# Fitting a nanobody to a response regulator

A phenylalanine on one strand of the target offers a binder two handholds: its ring and its backbone. Beside it lie a largely hydrophobic helix and a pair of arginines. The target is a putative two-component response regulator from Chloroflexota.

Target sequence: MRVLLADDQPALRSAVRFLLEQEPDLSIVGEVGDVAGLMERVAALHPDLLLLDWELPGLNAVRSARHVINSLYAECPDLHIIVLSGRPEAGLLALAVGADSFVSKADPPERLLAALRRVKLKSR

Starting nanobody: QLQLVESGGGLVQAGGSLRLSCTASGSTVNMGWFRQGPGKEREFVATITLRSGSTYYVDSVKGRFTISRDNAKNTLYLQMNSLKSEDTAVYYCAAVKDYEDGYLYWGKGTRVTVSS

Modelled complex:
């Protein structure tokens, strides 16, 4: 499963990369730090999964986030989008704008791994 | 399947108040209110988390609307004060049972009409 990571914090990207590289059949094919680069990276890489930080620069409003997510699905209809955030409102909002699932940054790393395994099962 | 049943909508004059209720048939991790005005897309209004009780509001209702939850009754409330004609909409209760499944459950909605 080919994963694109969208988060603007290099230390967090490194921690997530380290965690995901422990999983068999997962590879991180790229990283991006803002919405401006996100569409080009998705078009170039055609990932199976996007890990999308809710606080990514360019996702400033619910309407903006809906537009971005709709454009991503139009480009890659089979893309799965997991939204990550430590903000309490993000889970409901992310699902409402069309993301496939949400994982809290405040949860243990095992919650992200469980979400990734569910995506692998759904894609089979 | 999680069921959400809303009540409390109606006709009210501008400046008035209404209280909406939503009862959930099972446990949730997050609940909220959305609304859809005439000719508009459904928009977010307010949300409250189960564990921390943290609240968040769209700017247009901040200071006028209060979201709350009675955990013993498994019921979500929206107290709407200082109502404006712009608040006229069908109000929908929404809930998340499990963030990882990506399932957002919706009620059937309750209509609020604010007259001038």
């Amino acid at each position: 499963m080919r994963v694109l990571l969208a988060d603007d914090q290099p230390a967090l990207r490194s921690a997530v990369r380290f965690l995901l590289e422990q999983e068999p059949d997962l590879s991180i094919v790229g990283e991006v730090g803002d919405v401006a680069g996100l569409m080009e990276r998705v078009a170039a890489l055609h990932p199976d999964l996007l890990l999308l930080d809710w606080e990514l620069p360019g996702l400033n409003a619910v309407r903006s986030a809906r537009h971005v997510i709709n454009s991503l699905y139009a480009e890659c209809p089979d893309l799965h989008i997991i939204v990550l955030s430590g903000r309490p409102e993000a889970g409901l909002l992310a699902l409402a704008v069309g993301a496939d699932s949400f994982v809290s940054k405040a949860d243990p790393p095992e919650r992200l791994l469980a979400a990734l395994r569910r995506v692998k099962l759904k894609s089979r | 399947q999680l069921q959400l049943v809303e009540s409390g909508g109606g006709l009210v004059q501008a400046g008035g108040s209404l209280r909406l209720s939503c009862t959930a048939s099972g446990s949730t991790v997050n609940m909220g209110w959305f609304r859809q005005g005439p000719g508009k897309e459904r928009e977010f209004v307010a949300t409250i988390t189960l564990r921390s009780g943290s609240t968040y509001y769209v700017d247009s209702v901040k200071g006028r609307f209060t979201i709350s939850r009675d955990n013993a009754k498994n019921t979500l409330y929206l107290q709407m004060n200082s109502l404006k004609s712009e608040d006229t909409a069908v109000y929908y209760c929404a809930a998340v049972k499990d963030y990882e499944d990506g399932y957002l459950y919706w009620g059937k909605g309750t209509r609020v009409t604010v007259s001038s």

All structures and outcomes here are computed rather than measured, so read each binding effect as a prediction. Numbering is sequential along each chain, not by an antibody scheme. Each candidate is made from the baseline, the best design so far.

## The CDR3 loop

Is changing binder aspartate 98 to proline likely to reinforce the interaction?

Result: No, it is likely to undermine it severely. Asp98 has no steady target contact, yet the candidate cannot be placed reliably. Proline may restrict the loop's backbone too much.

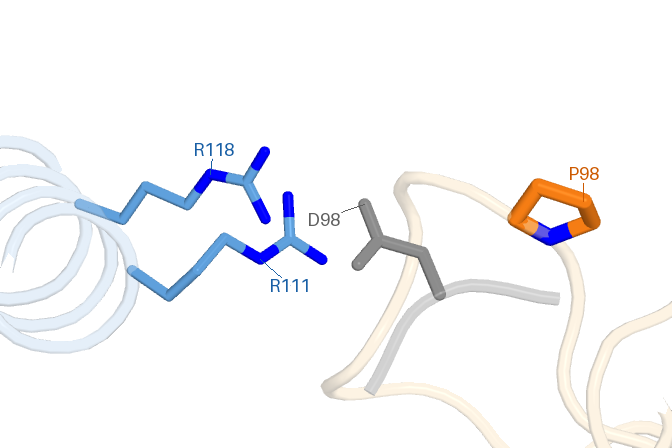
Aspartate 98 to proline, overlaid on the earlier pose near target Arg111 and Arg118, with the old side chain gray, the new one orange and target residues blue. The close-ups each come from a single predicted structure, whose polar contacts are dashed; a bond that most other predictions lack is treated as absent in the text.

How does changing binder tyrosine 99 to methionine alter the interaction?

Result: The predicted interaction is diminished. Tyr99 rests against target Gly91 and Phe102 and forms a backbone-to-backbone hydrogen bond with Phe102. With methionine the pose becomes uncertain, suggesting that the ring helps seat the loop.

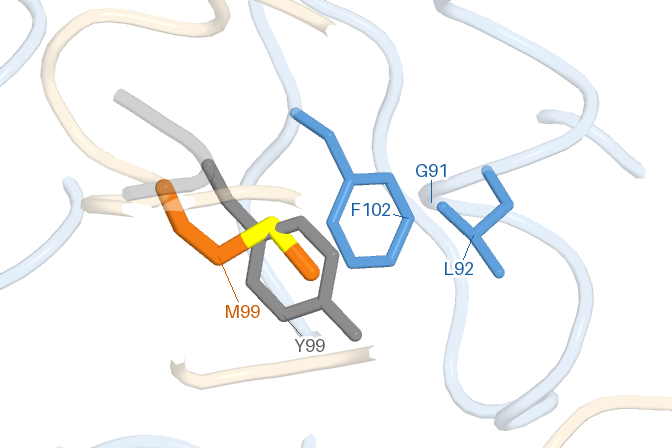
Tyrosine 99 to methionine, beside target Gly91, Leu92 and Phe102.

What is the effect of changing binder leucine 104 to tryptophan?

Result: Negative, and strongly so in the prediction. Leu104 lies against target Ala96, where tryptophan may be too bulky. No dependable pose emerges.

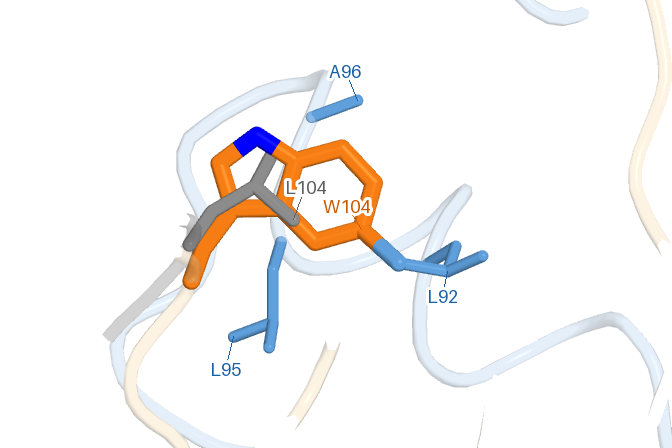
Leucine 104 to tryptophan, beside target Leu92, Leu95 and Ala96.

Does changing binder aspartate 101 to tryptophan compromise binding?

Result: No, it is a predicted improvement. A salt bridge to target Arg118 gives way to packing against that arginine, while binder Glu100 takes over the bridge. The loop thus appears to gain contact without sacrificing the charge pair. Trp101 enters the baseline.

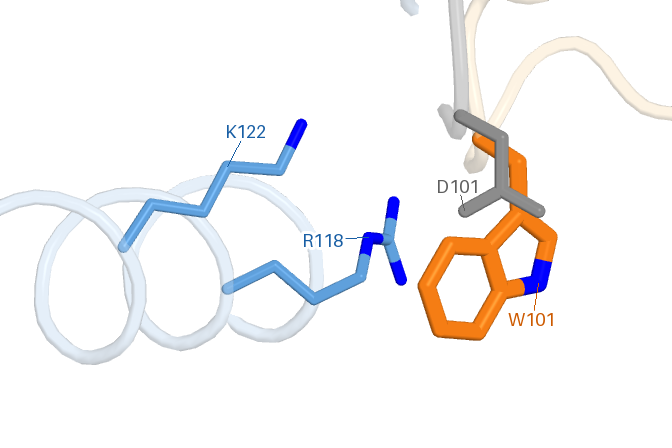
Aspartate 101 to tryptophan, beside target Arg118 and Lys122.

## The helix face and the arginine edge

Does changing binder threonine 47 to valine together with serine 54 to threonine improve on the baseline?

Result: No, predicted binding declines sharply. In the CDR2 region, Val47 keeps threonine's contacts with target Glu89 and Leu92, while Thr54 only grazes target Glu89 and Pro88, the proline that serine rested against. Binder Asn30 gains a hydrogen bond to that proline's backbone. Neither change can be blamed alone.

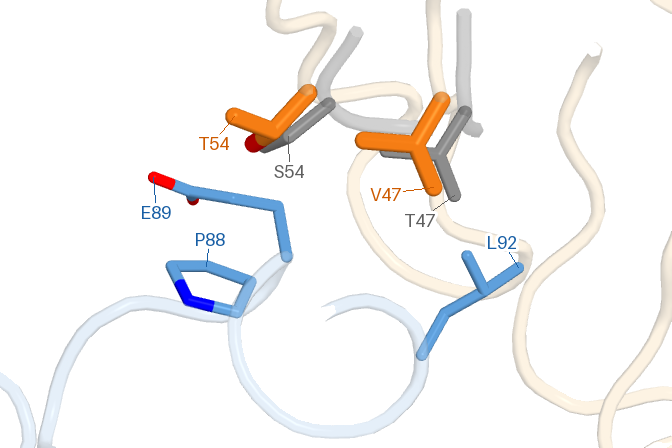
Threonine 47 to valine and serine 54 to threonine, beside target Pro88, Glu89 and Leu92.

Is changing binder leucine 104 to phenylalanine likely to strengthen the interaction?

Result: No, it is likely to weaken it greatly. Leucine's fit against target Ala96 gives way to an uncertain pose. As with tryptophan, there may be too little room for a ring.

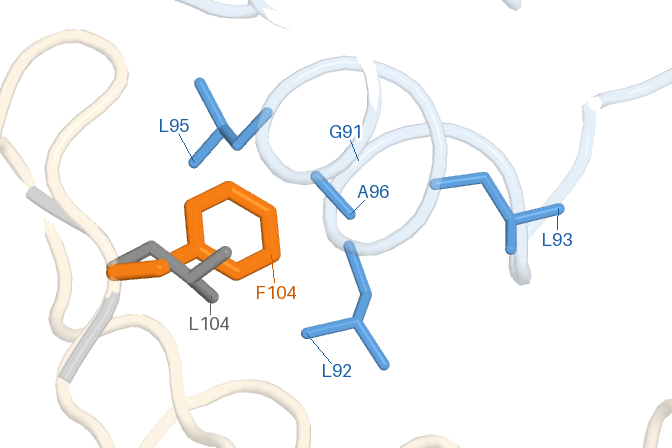
Leucine 104 to phenylalanine, overlaid on the earlier pose near target Leu92, Leu95 and Ala96.

What does changing binder tryptophan 101 to glutamate do to the interaction?

Result: The modelled interaction weakens. Tryptophan's packing against target Arg118 is lost, and glutamate merely brushes that arginine and target Asp100. Both acids trail tryptophan here, perhaps because Asp100 disfavors a nearby negative charge.

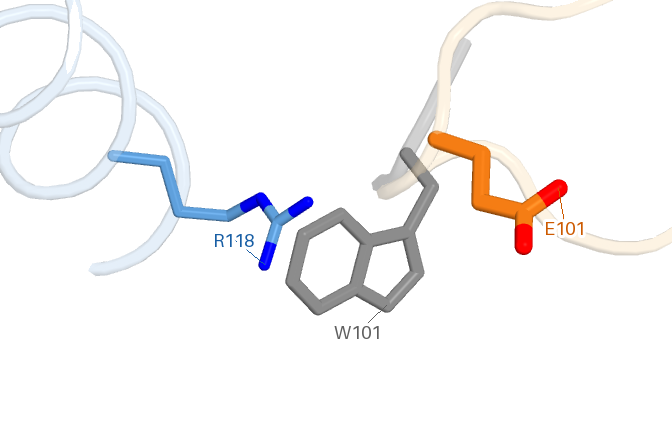
Tryptophan 101 to glutamate, beside target Arg118.

How does changing binder threonine 49 to valine affect binding?

Result: Neutral, by prediction. These similarly shaped side chains both meet target Pro88, so the hydroxyl seems dispensable, although binder Ser54 loses its contact with the proline. The baseline keeps Thr49.

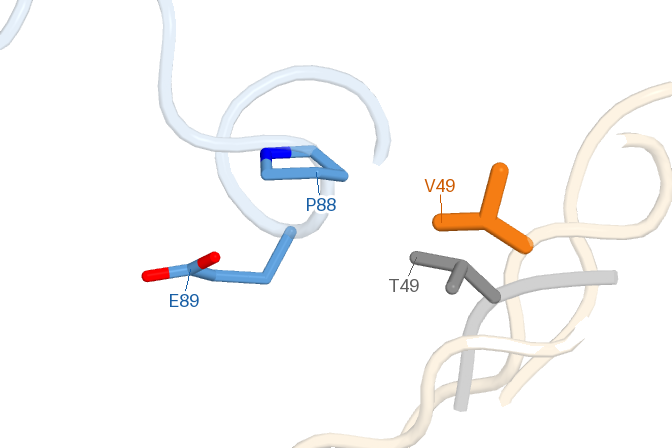
Threonine 49 to valine, beside target Pro88 and Glu89.

Does changing binder valine 96 to leucine compromise binding?

Result: Yes, binding is expected to suffer. Valine touches target Leu92 and Leu95, whereas leucine keeps only Leu95. Binder Leu104 picks up Leu92, but binder Tyr99 loses its packing against target Gly91 and Phe102. The longer side chain may displace the loop.

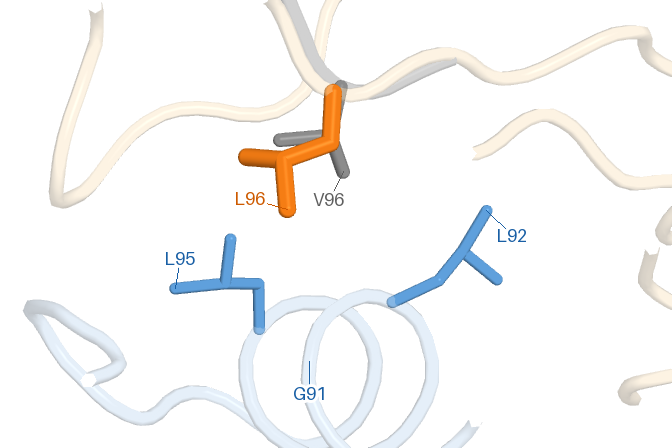
Valine 96 to leucine, beside target Gly91, Leu92 and Leu95.

Does changing binder tyrosine 56 to alanine along with tryptophan 101 to alanine improve on the baseline?

Result: Yes, predicted binding improves, and both alanines are carried forward. Tyr56 lay against target Glu89 and Leu93, and Trp101 against Arg118, but the alanines hardly reach the target. Binder Leu104 gains contact with target Leu92, while binder Glu100 stops packing against Arg111. These contacts do not explain the gain, and neither change earns separate credit.

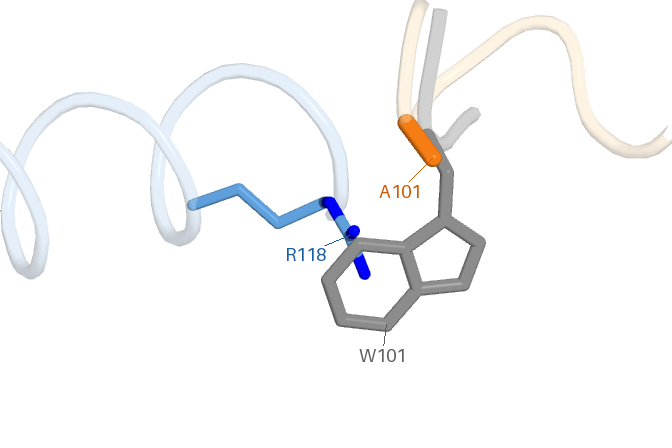
Tryptophan 101 to alanine, beside target Arg118.

## The strand and its neighboring helices

Is changing binder threonine 47 to histidine and tyrosine 99 to leucine likely to reinforce the interaction?

Result: No, a large loss is predicted. In the baseline, Thr47 meets target Glu89, and Tyr99 supplements its earlier contacts with a hydrogen bond to the backbone of target Pro88. The candidate has no reliable pose, and either change could be responsible.

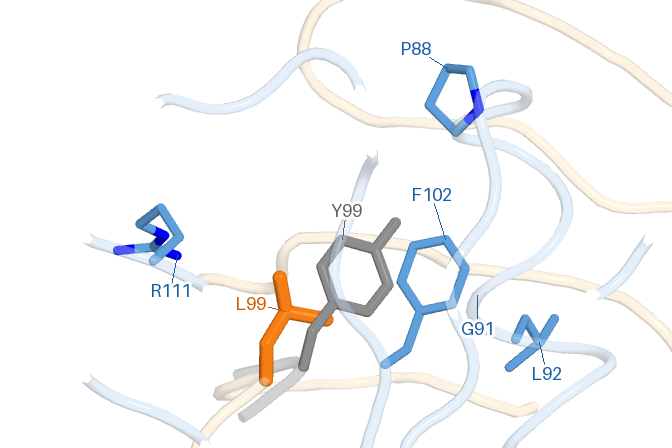
Tyrosine 99 to leucine, overlaid on the earlier pose near target Pro88, Gly91 and Phe102.

How does changing binder tyrosine 99 to isoleucine alter the interaction?

Result: The computed interaction is diminished. Isoleucine retains the contacts with target Gly91 and Phe102, including the backbone bond, and adds Leu95. However, the hydrogen bond to Pro88 disappears, and binder Glu100 approaches the like-charged target Asp107. As with methionine, hydrophobicity alone seems insufficient.

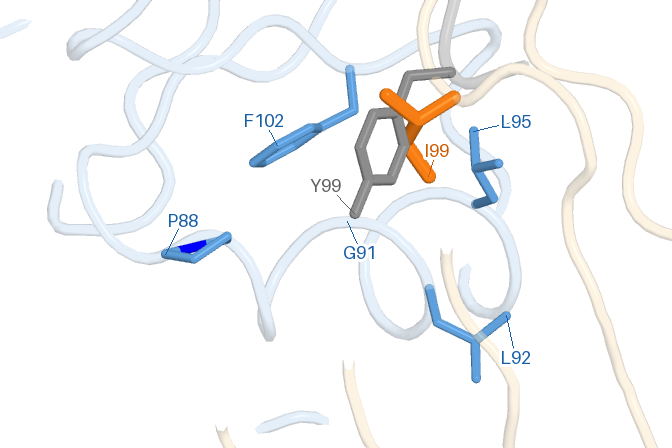
Tyrosine 99 to isoleucine, beside target Pro88, Gly91, Leu95 and Phe102.

What is the effect of changing binder threonine 47 to glutamine?

Result: Negative, by a wide predicted margin. Glutamine keeps the contact with target Glu89 and reaches Leu92, which binder Leu104 no longer touches. That small exchange does not account for so large a drop.

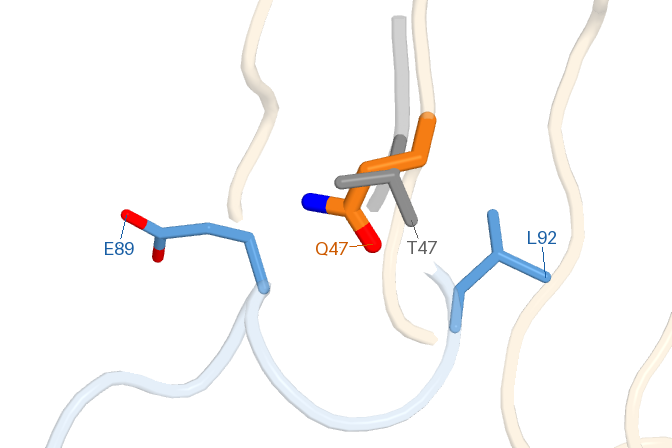
Threonine 47 to glutamine, beside target Glu89 and Leu92.

Does changing binder alanine 94 to tyrosine compromise binding?

Result: Yes, predicted binding falls steeply. Ala94, at the base of CDR3, just skims target Leu92. Tyrosine leaves the pose unresolved, possibly because its ring crowds the interface.

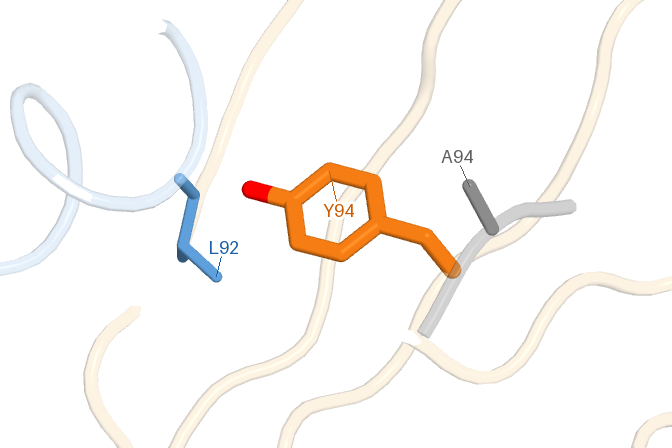
Alanine 94 to tyrosine, beside target Leu92.

Compared with the baseline, does changing binder asparagine 30 to glutamate improve binding?

Result: Yes, modelled binding improves. Asn30, in CDR1, rests against target Leu92. Glutamate keeps that contact, reaches Glu89 and hydrogen bonds to the backbone of Leu92. Carboxylates suit the free backbone NH groups near a helix's start, which may outweigh binder Thr47 and Leu104 losing touch with Glu89 and Leu92, respectively. Glu30 joins the baseline.

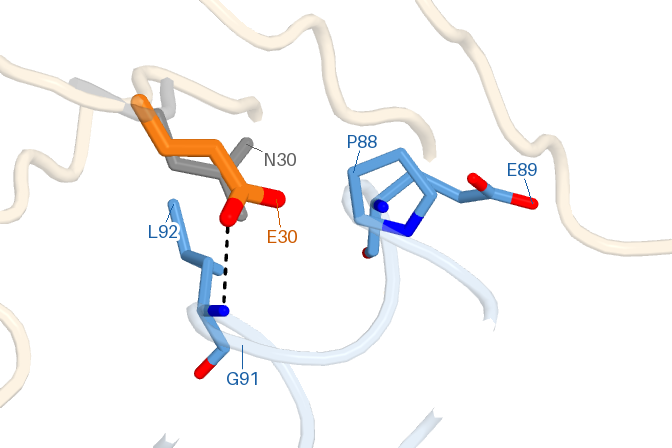
Asparagine 30 to glutamate, beside target Pro88, Glu89, Gly91 and Leu92.

Is changing binder glutamate 100 to tyrosine likely to reinforce the interaction?

Result: No, it is expected to stay about the same. The salt bridge to target Arg111 is traded for packing against Val103, Arg111, Ala115 and Arg118. Binder Gly102 gains a backbone hydrogen bond with target Asp100, but binder Arg51 comes close to the like-charged Arg111. Gains and costs may cancel, and Glu100 stays.

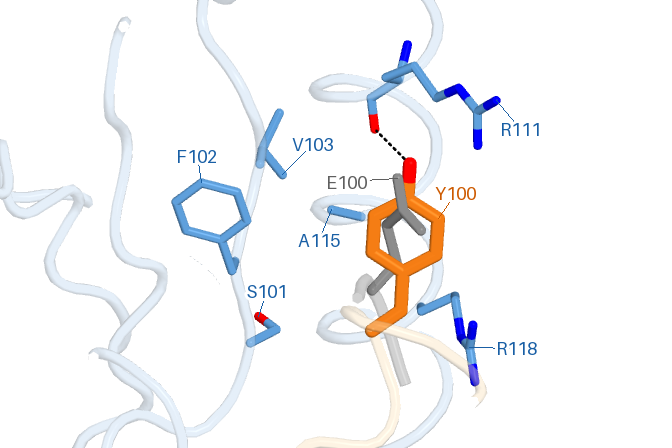
Glutamate 100 to tyrosine, beside target Val103, Arg111, Ala115 and Arg118.

## What this target wants

The best design overall carries asparagine 30 to glutamate, tyrosine 56 to alanine and aspartate 101 to alanine. Its predicted binding is far better than the starting nanobody's, and its interface is modelled with confidence.

Final nanobody: QLQLVESGGGLVQAGGSLRLSCTASGSTVEMGWFRQGPGKEREFVATITLRSGSTAYVDSVKGRFTISRDNAKNTLYLQMNSLKSEDTAVYYCAAVKDYEAGYLYWGKGTRVTVSS

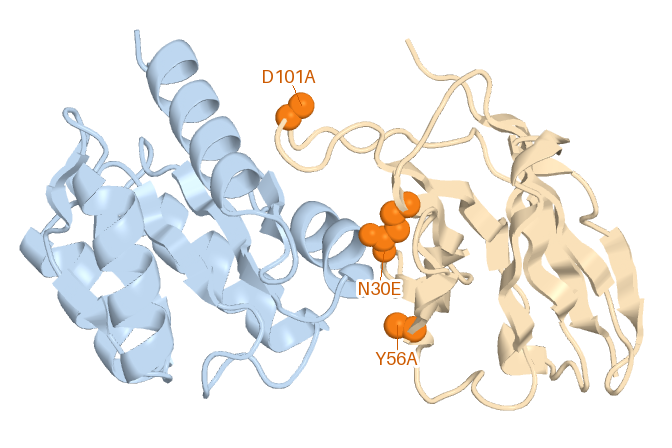
The final complex, with the target pale blue, the binder pale orange and side chains that differ from the start as orange spheres.

The predictions favor hydrophobic cover for the target helix bearing Leu92, Leu93, Leu95 and Ala96, supplied by binder Phe34, Phe44, Val96 and Leu104. Near that helix's start, they favor binder Glu30 bonding to the backbone, threonine at 47 and a small side chain such as threonine or valine at 49.

Against target Phe102, tyrosine is the preferred residue at binder position 99. Binder Asp98 and Glu100 pair with target Arg118 and Arg111, respectively, though tyrosine serves about equally well at 100. Alanines at binder positions 56 and 101 are favored as a pair.

On the binder, the predictions argue against proline at 98, an acid at 101, aliphatic replacements for Tyr99, and added bulk at 47, 94, 96 or 104.